Target, DUF1934 domain-containing protein from Eubacteriales: MHLKKKTKFYYQSVIVHEDDRISSHFEAEGSRETKNNSEIWTVESSEHGQMRFYLEKDEVHLYHDKSHLKLRRDQRIPVAYQTAYGILDLESELVQYAWDDQRLKLAYRLYDRKTLISKVYLTLVLR

Starting binder, a nanobody (VHH), with both chains numbered sequentially: DVQLVESGGGLVQPGGSLRLSCAASESSISFYDMAWYRQGPGEQRELVAVIYYFGRTNYADSVKGRFTISRDNAKNMVYLLMSNLRPEDTAVYYCNRDGRPPWGQGTQVTVSS

Predicted structure:
């Protein structure tokens, strides 16, 4: 069964690295789509590009530009992290993950080998 | 918008050393990946060295072992220490943030006897 609906999003994120943090927030158009028991939220921003979230039971796949970030609940897994200067072999860990008809909340960590390099807190709110 | 100003270039003999500086202003570099590119006479701009926001570095094969990129986030600075310079390192060197504009005017490095 395939349903797709135009949706407005409020995006908010906080990225923490050591003692430093940076916040980002914006409103954007997009869509919400249910396809083959998969929930897909697409955020369209002229400034930040397209972000696509595949929301599964214990995994989230985030596509942004050419990057694919795979997040699995309570597991540290390898990811091929795309940067402007090449691809890095990092690991991700999905720490908090919940969504409903009104919002998505994610908390995840990125590691370079054994070293925690960032914590990311991300919220999408449907408006 | 970030502004990037390169300095430290000059004329040097083969085997010599130079330290390039990139001063960033109007915006912090702390959460950004930074890089040095170079462009030789009649050549395309090429990536030379990268330093990611968390400190990992990567280098073009042609400069590996001879060049060292570093950053000082508190001073909003990026550096390129170039050792054992060769004539083929002659180029205009550009600092870059996150693989996109703006580009500065660069700093000329000339390696010649």
């Amino acid at each position: 069964m395939h349903l797709k609906k135009k949706t407005k999003f409020y995006y908010q994120s906080v990225i923490v690295h050591e003692d430093d943090r940076i916040s980002s927030h914006f409103e954007a158009e997009g869509s919400r789509e249910t396809k083959n028991n998969s929930e897909i939220w697409t955020v369209e921003s002229s400034e930040h590009g397209q972000m696509r979230f595949y929301l599964e039971k214990d995994e989230v796949h985030l596509y942004h530009d050419k990057s694919h970030l795979k997040l699995r609940r309570d597991q540290r897994i390898p990811v091929a992290y795309q940067t402007a200067y090449g691809i890095l072999d990092l690991e991700s860990e999905l720490v908090q993950y919940a969504w409903d008809d009104q919002r998505l909340k994610l908390a995840y960590r990125l590691y370079d080998r054994k070293t925690l390099i960032s914590k990311v807190y991300l919220t999408l709110v449907l408006r | 918008d970030v502004q990037l100003v390169e300095s430290g270039g000059g004329l040097v003999q083969p085997g010599g050393s130079l330290r390039l500086s990139c001063a960033a202003s109007e915006s912090s570099i702390s959460f950004y990946d930074m890089a040095w590119y170079r462009q030789g006479p009649g050549e395309q701009r090429e990536l030379v060295a990268v330093i990611y926001y968390f400190g990992r570095t990567n280098y073009a094969d042609s400069v590996k072992g001879r060049f060292t990129i570093s950053r000082d986030n508190a001073k909003n600075m990026v550096y390129l220490l170039m050792s054992n310079l060769r004539p083929e390192d002659t180029a205009v060197y550009y600092c870059n943030r996150d693989g996109r504009p703006p580009w500065g005017q660069g700093t000329q490095v000339t390696v010649s006897s």

All structures and all effects on binding described here were computed with a structure prediction model, not measured.

### Variant 1: R56S

Predicted binding is unchanged with the mutation R56S, and the starting design remains the parent sequence. Residue 56 lies in CDR2. In the parent sequence, Arg56 forms a salt bridge with the target's Asp112 but also sits near the like-charged Arg113. Ser56 makes only marginal contact with the target's His17 and Ile117. The modelled pose shifts: the binder's Ser27 gains a hydrogen bond to the backbone of the target's Glu47, Ser28 packs against Glu47, and Phe31 exchanges Ile15, His17 and Asp20 for Tyr11. These new CDR1 contacts may offset the lost charge pair.

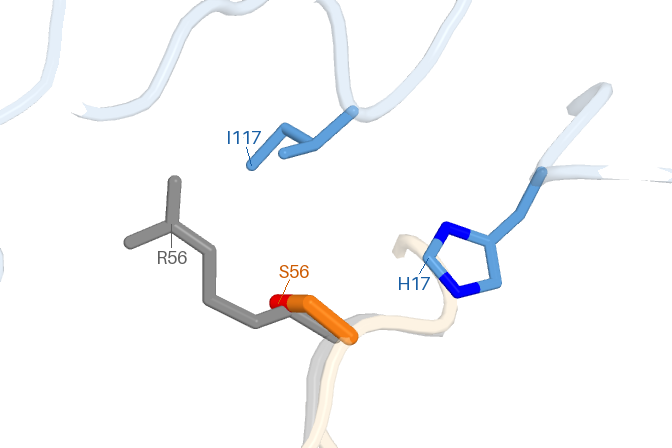
R56S near target residues His17 and Ile117, with the old side chain in gray, the new one in orange, the target's residues in blue, and the old binder laid onto the new pose. Only one of the repeated predictions is pictured each time, with dashes for its possible hydrogen bonds; the text follows the consensus of the predictions, so the two can differ.

### Variant 2: R97V + G99S

The pair R97V + G99S leaves predicted binding unchanged, so the parent sequence is retained. Both residues are in CDR3. Arg97 touches the target's Tyr85 only lightly, and Val97 does the same. Gly99 offers a backbone hydrogen bond to Tyr85; Ser99 keeps it and adds packing against Ala84 and Tyr85. Elsewhere, the binder's Asn96 loses its backbone hydrogen bond to Tyr85. The small gain and small loss plausibly cancel.

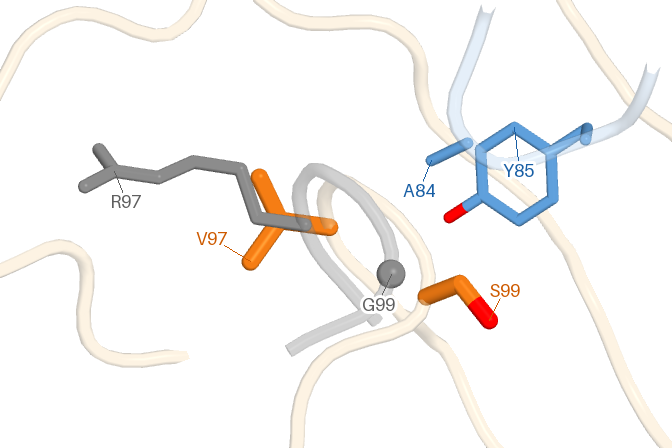
R97V and G99S beside target residues Ala84 and Tyr85.

### Variant 3: G55Y + G99N

With G55Y + G99N, predicted binding is improved, and this variant becomes the parent sequence. Gly55, in CDR2, has no steady target contact, whereas Tyr55 packs against the target's His17 and Ile22. In CDR3, Asn99 keeps the backbone hydrogen bond to Tyr85, packs on Ala84 and Tyr85, and adds a side-chain hydrogen bond to the backbone of Ala84. The pose also shifts, bringing the binder's Ser27 and Ser28 to Glu47 and moving Phe31 from Ile15, His17 and Asp20 to Tyr11. Both new side chains add contact where glycine has none to offer, but their shares of the gain cannot be separated here.

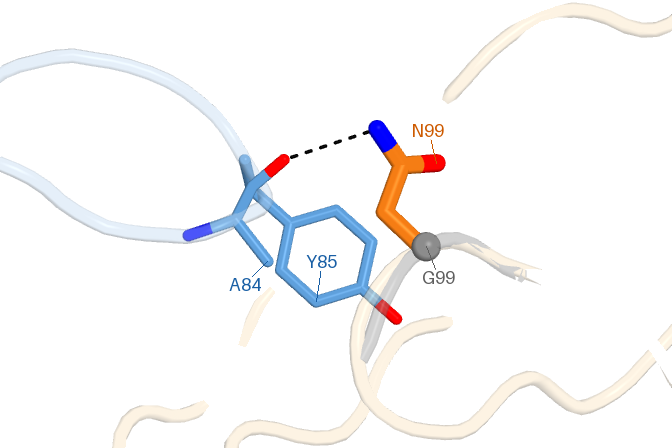
G99N beside target residues Ala84 and Tyr85, with the old binder laid onto the new pose.

### Variant 4: N99V

The single mutation N99V gives reduced predicted binding, and the parent sequence keeps Asn99. Val99 still packs on the target's Ala84 and Tyr85, but the side-chain hydrogen bond to the backbone of Ala84 and the backbone hydrogen bond to Tyr85 both disappear. The binder's Leu47, in the framework, also stops packing on Tyr85. A likely reason is that a nonpolar side chain suits this polar spot less well.

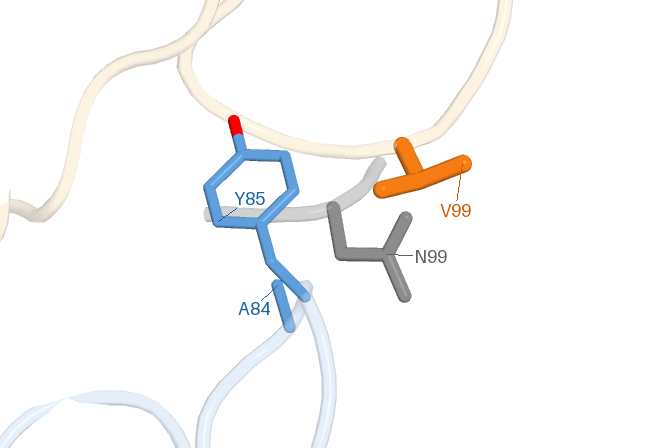
N99V beside target residues Ala84 and Tyr85.

### Variant 5: Y32F + R56L

Predicted binding is improved by Y32F + R56L, and both mutations enter the parent sequence. In CDR1, Tyr32 packs on the target's His48 and His64 and hydrogen-bonds through its side chain to the backbone of His48; Phe32 keeps the packing and loses the bond. In CDR2, Arg56 pairs with Asp112 and packs on Ile117, while Leu56 packs on Leu88, Asp112 and Ile117. Two other hydrogen bonds are lost, from the binder's Ser27 to the backbone of Glu47 and from its Tyr53 to Tyr108. Leucine's apolar side chain probably suits Leu88 and Ile117, though the two mutations are not tested apart.

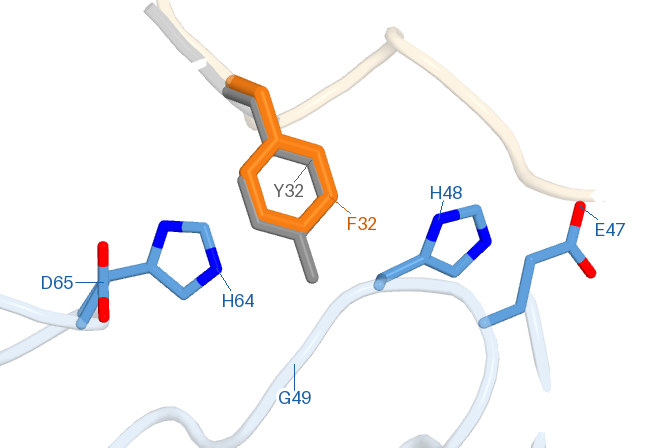
Y32F near target residues His48 and His64, with Glu47, Gly49 and Asp65 also drawn.

### Variant 6: Y53W

Y53W, made alone, results in improved predicted binding, and Trp53 joins the parent sequence. At this CDR2 position, Tyr53 packs only on the target's Ile15. Trp53 keeps that contact, reaches Leu110 and Val120, and forms a hydrogen bond with Tyr81. The binder's Ser27 also regains its hydrogen bond to the backbone of Glu47. The larger aromatic side chain likely covers more of the target's apolar surface.

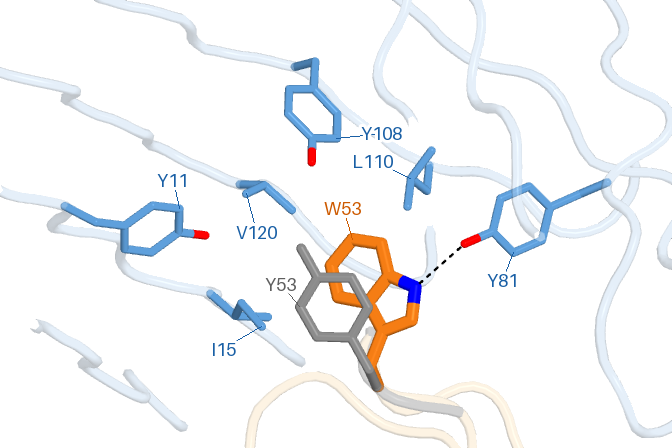
Y53W among target residues Ile15, Tyr81, Leu110 and Val120, with Tyr11 and Tyr108 also drawn.

### Variant 7: N99S

For N99S, predicted binding is unchanged and the parent sequence stays as it was. Ser99 still packs on the target's Ala84 and Tyr85 and keeps the backbone hydrogen bond to Tyr85. It gives up the side-chain hydrogen bond to the backbone of Ala84, and the neighboring Arg100 loses its salt bridge with Asp65. The contacts alone do not explain why these losses carry no visible cost, although a small polar residue seems to be tolerated here.

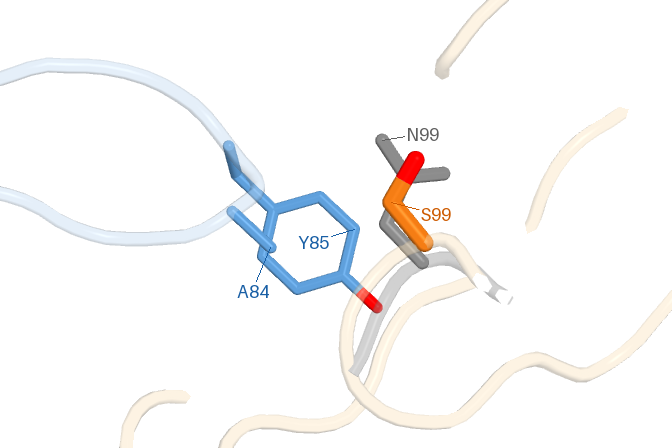
N99S beside target residues Ala84 and Tyr85.

### Variant 8: D33R + Y52W

Combining D33R with Y52W leads to strongly reduced predicted binding; neither mutation is carried forward. In the parent sequence, Asp33 of CDR1 packs on the target's Tyr85, and Tyr52 of CDR2 packs on Thr83 and Leu88. In the variant the binder adopts a different pose: Arg33 packs on His17 and pairs with Asp20, while Trp52 packs on Ile15, His17, Asp20 and Ile22. The reversed charge and added bulk may be incompatible with the original placement, but the data do not show which mutation matters more.

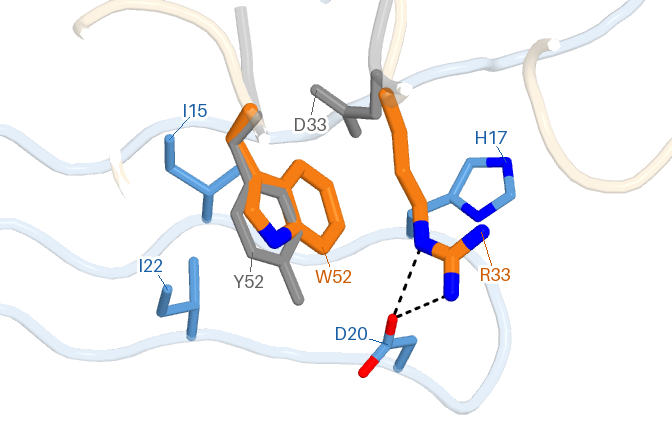
D33R and Y52W near target residues Ile15, His17, Asp20 and Ile22, with the old binder laid onto the new pose.

### Variant 9: F31D + R100D

F31D + R100D yields unchanged predicted binding, and the parent sequence is kept. Phe31, in CDR1, packs on the target's Tyr11, Ser24, Phe26, His48 and Met51. Asp31 retains only Met51 from that group but hydrogen-bonds with His48, and the backbone hydrogen bond from residue 31 to His64 persists. In CDR3, Arg100 pairs with Asp65, whereas Asp100 sits near that like charge and pairs with Lys66 instead. The binder's Trp53 gains packing on Tyr108, and its Asp98 gains a backbone hydrogen bond to Lys66. New polar contacts may compensate for the lost aromatic packing.

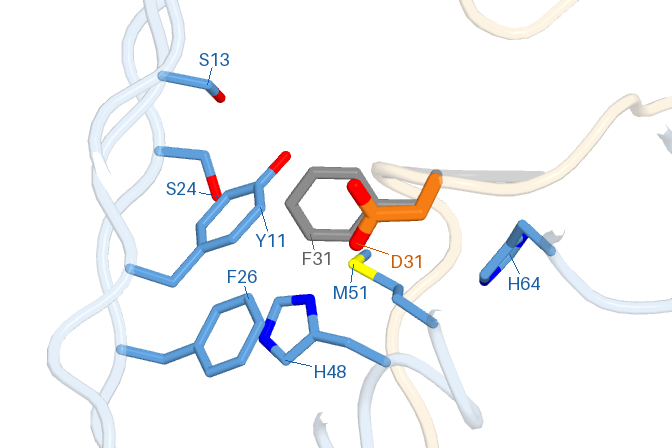
F31D near target residues Tyr11, Ser24, Phe26, His48, Met51 and His64, with Ser13 also drawn.

### Variant 10: F54S

Predicted binding is strongly reduced by the lone mutation F54S, so the parent sequence retains Phe54. This CDR2 side chain packs on five target residues: Tyr81, Leu88, Leu90, Leu110 and Ile117. Ser54 loses all of that packing and keeps only the backbone hydrogen bond to Ser118. Small gains by the binder's Leu56, Asn58 and Asn96 do not make up for it, and some CDR1 contacts with Glu47 and His64 are lost as well. Serine is probably too small and polar to fill an apolar site.

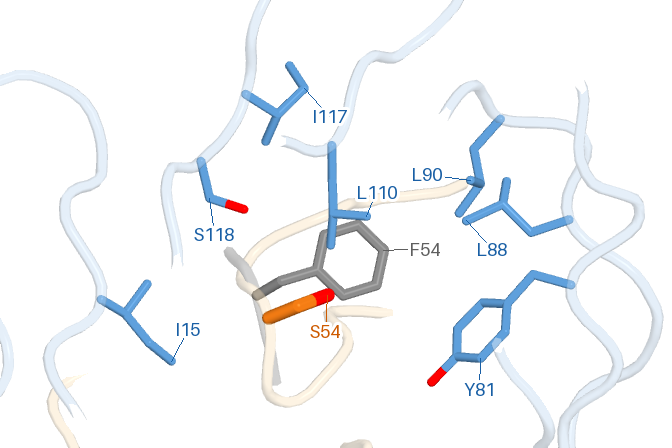
F54S among target residues Tyr81, Leu88, Leu90, Leu110, Ile117 and Ser118, with Ile15 also drawn.

### Variant 11: F31G + Y55G

F31G + Y55G strongly reduces predicted binding and is not adopted. Gly31 keeps the backbone hydrogen bond to the target's His64 but none of the packing made by Phe31. Gly55 barely reaches His17, where Tyr55 packs on Ile15, His17 and Ile22. The binder's Phe32 leaves His64, Trp53 leaves Leu110, and Arg100 loses its salt bridge with Asp65. Removing two aromatic side chains at once likely strips away too much contact, with no way to apportion the loss.

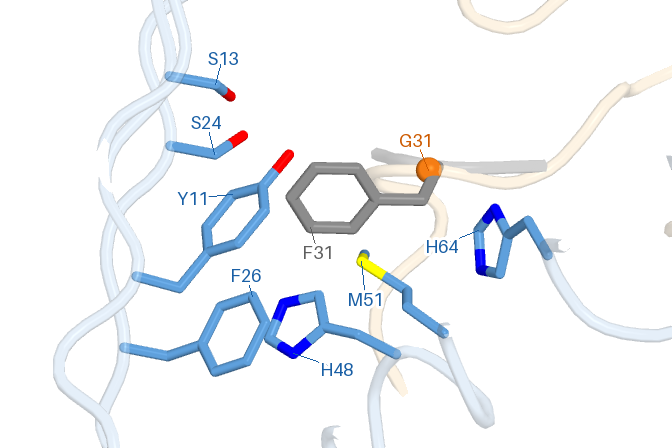
F31G near target residues Tyr11, Ser24, Phe26, His48, Met51 and His64, with Ser13 also drawn.

### Variant 12: N99L + R100K

Predicted binding is reduced when N99L and R100K are combined, and the parent sequence stands. Leu99 keeps its packing on the target's Tyr85 and the backbone hydrogen bond to it, but loses both contacts with Ala84. Lys100 has no steady target contact, so the salt bridge between Arg100 and Asp65 is gone. The binder's Leu47 also stops packing on Tyr85. A nonpolar residue at 99 again appears a poor match, though the change at 100 may contribute.

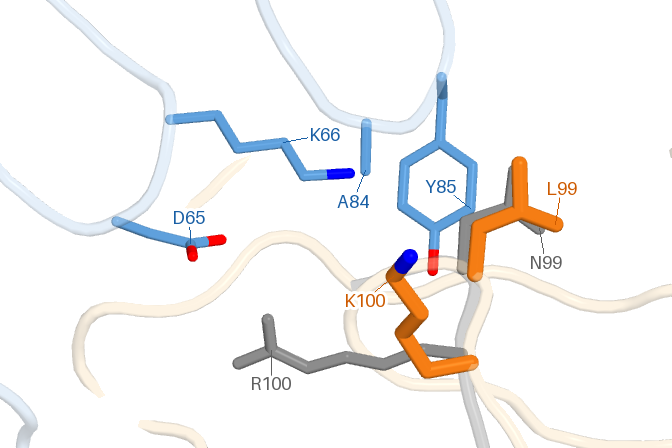
N99L and R100K near target residues Asp65, Lys66, Ala84 and Tyr85.

### Variant 13: T57A + N58K

T57A + N58K brings improved predicted binding and becomes the parent sequence. Both positions are in CDR2. Neither Thr57 nor Ala57 has a steady target contact. Asn58 only grazes the target's Leu88, whereas Lys58 packs on it and forms a salt bridge with Asp112. The opposite charges offer a plausible reason for the gain, although T57A is not tested separately.

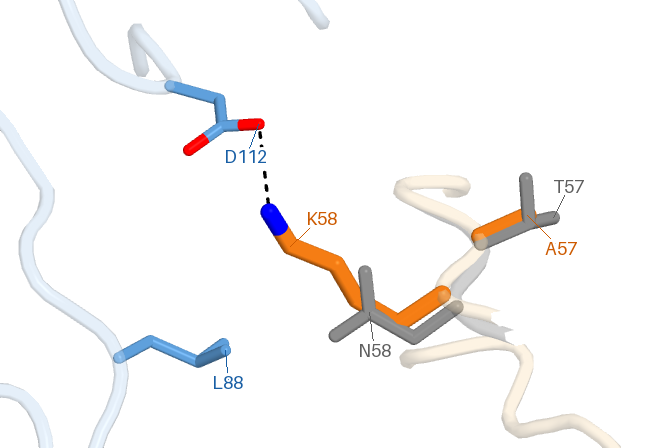
T57A and N58K near target residues Leu88 and Asp112.

### Variant 14: V50D + Y55G

With V50D + Y55G, predicted binding is strongly reduced, and the parent sequence is unaltered. Asp50 still packs on the target's Tyr85, as Val50 does. Gly55 gains a backbone hydrogen bond to His17 but loses the packing of Tyr55 on Ile15, His17 and Ile22. Nearby, the binder's Trp53 withdraws from Leu110 and Val120, and Leu56 from Leu88. Loss of the aromatic side chain at 55 is a likely factor, but a charge at 50 may also be unfavorable.

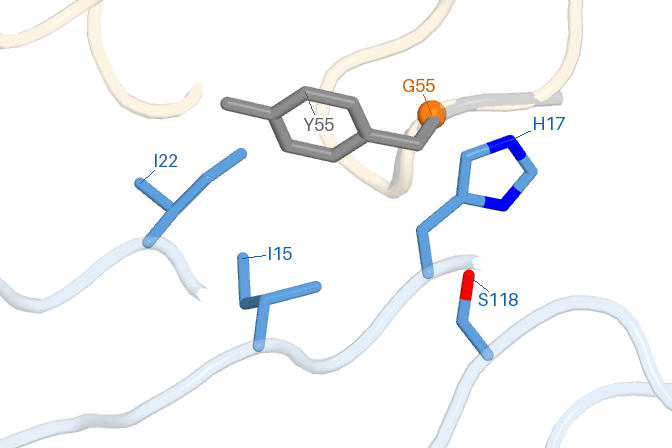
Y55G near target residues Ile15, His17 and Ile22, with Ser118 also drawn.

### Variant 15: N99Y

N99Y alone causes strongly reduced predicted binding, and Asn99 stays in the parent sequence. Tyr99 packs on the target's Thr83 and Ala84 but loses every contact that Asn99 makes with Tyr85, along with the hydrogen bond to the backbone of Ala84. The binder's Asp33 and Ala35 also leave Tyr85, and Phe54 leaves Ile117. New contacts with Tyr81 and Leu69 do not compensate. The side chain is probably too large for this position.

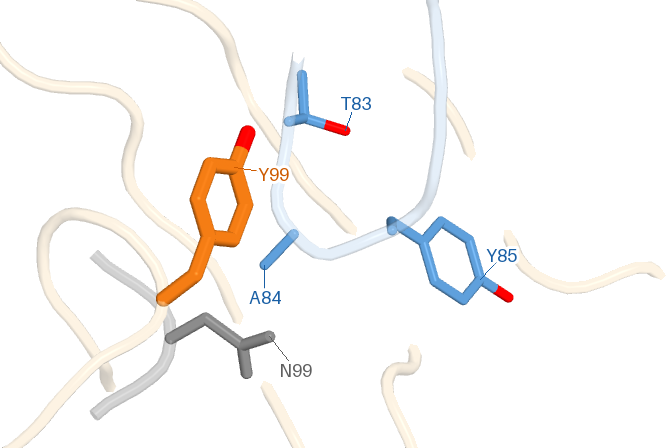
N99Y near target residues Thr83, Ala84 and Tyr85.

### Variant 16: M34E + Y55R

M34E + Y55R produces reduced predicted binding; the parent sequence is unchanged. Residue 34, in CDR1, barely meets the target's Tyr85 as either Met or Glu. Arg55 packs on His17 and Ile22 and gains a salt bridge with Asp20, but loses Ile15. The binder's Tyr37 drops its packing on Tyr85, and Phe54 and Lys58 drop theirs on Leu88. The new charge pair evidently does not outweigh the other changes, whose individual costs remain unresolved.

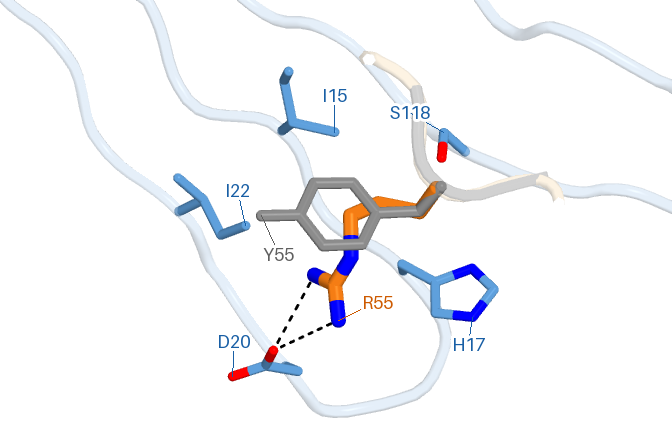
Y55R near target residues His17, Asp20 and Ile22, with Ile15 and Ser118 also drawn.

### Variant 17: Y55N

The single mutation Y55N strongly reduces predicted binding, leaving Tyr55 in the parent sequence. Asn55 packs only on the target's His17, losing Ile15 and Ile22. The binder's Trp53 also loses Leu110 and Val120, and Phe54 loses Leu88. A short polar side chain likely covers too little of this surface.

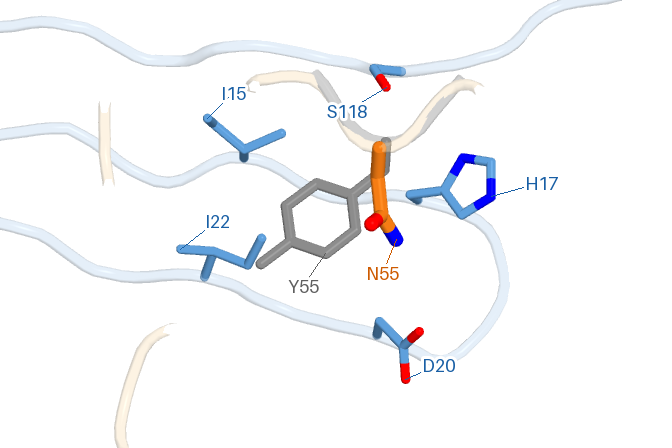
Y55N near target residues Ile15, His17 and Ile22, with Asp20 and Ser118 also drawn.

### Variant 18: M34F + L56N

Predicted binding is reduced with M34F + L56N, and the parent sequence is retained. Phe34, like Met34, barely touches the target's Tyr85. Asn56 hydrogen-bonds with Asp112 and still packs on Asp112 and Ile117, but no longer on Leu88. The binder's Leu47 also leaves Tyr85. Asparagine's polarity probably suits the apolar neighbors less well than leucine, though a cost from Phe34 cannot be excluded.

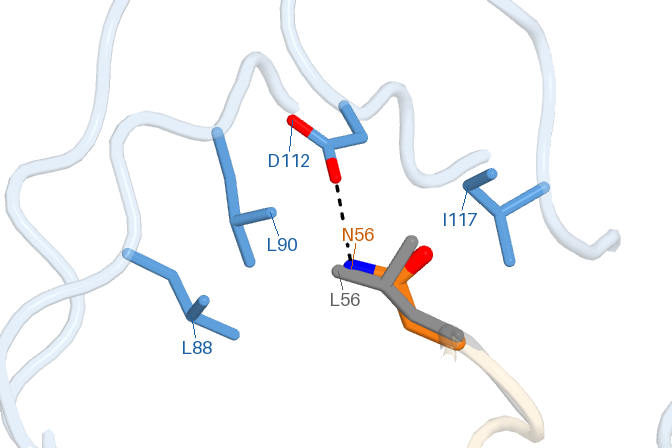
L56N near target residues Leu88, Asp112 and Ile117, with Leu90 also drawn.

### Final sequence

The best design is the parent sequence established by T57A + N58K. Relative to the starting design it carries Y32F + Y53W + G55Y + R56L + T57A + N58K + G99N, and its predicted binding is strongly improved.

Final binder: DVQLVESGGGLVQPGGSLRLSCAASESSISFFDMAWYRQGPGEQRELVAVIYWFYLAKYADSVKGRFTISRDNAKNMVYLLMSNLRPEDTAVYYCNRDNRPPWGQGTQVTVSS

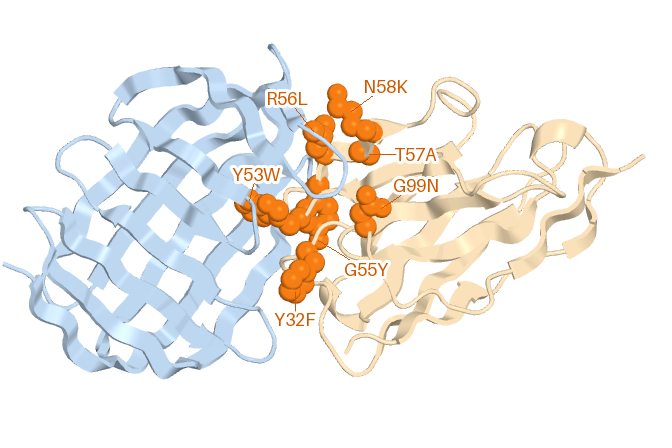
The whole final complex, with the target in pale blue, the binder in pale orange, and the side chains that differ from the starting design as orange spheres.

### What this target favors in a binder

The predictions favor a CDR2 rich in large apolar and aromatic side chains. Phe54 matters most clearly, covering the target's Tyr81, Leu88, Leu90, Leu110 and Ile117. Trp53 is favored over tyrosine, and Tyr55 over asparagine, beside Ile15, His17 and Ile22; glycine or arginine at 55 also fares worse, but only in combinations. Leucine at 56 and lysine at 58 appear favorable near Leu88 and Asp112, again with partner mutations present.

In CDR3, position 99 favors a small polar residue beside Ala84 and Tyr85. Asparagine and serine perform alike, valine is worse, and tyrosine is much worse. In CDR1, Phe31 makes extensive contacts, yet aspartate is tolerated there when paired with R100D. The predictions advise against combining D33R with Y52W, shrinking Phe54, or replacing the aromatic side chain at 55.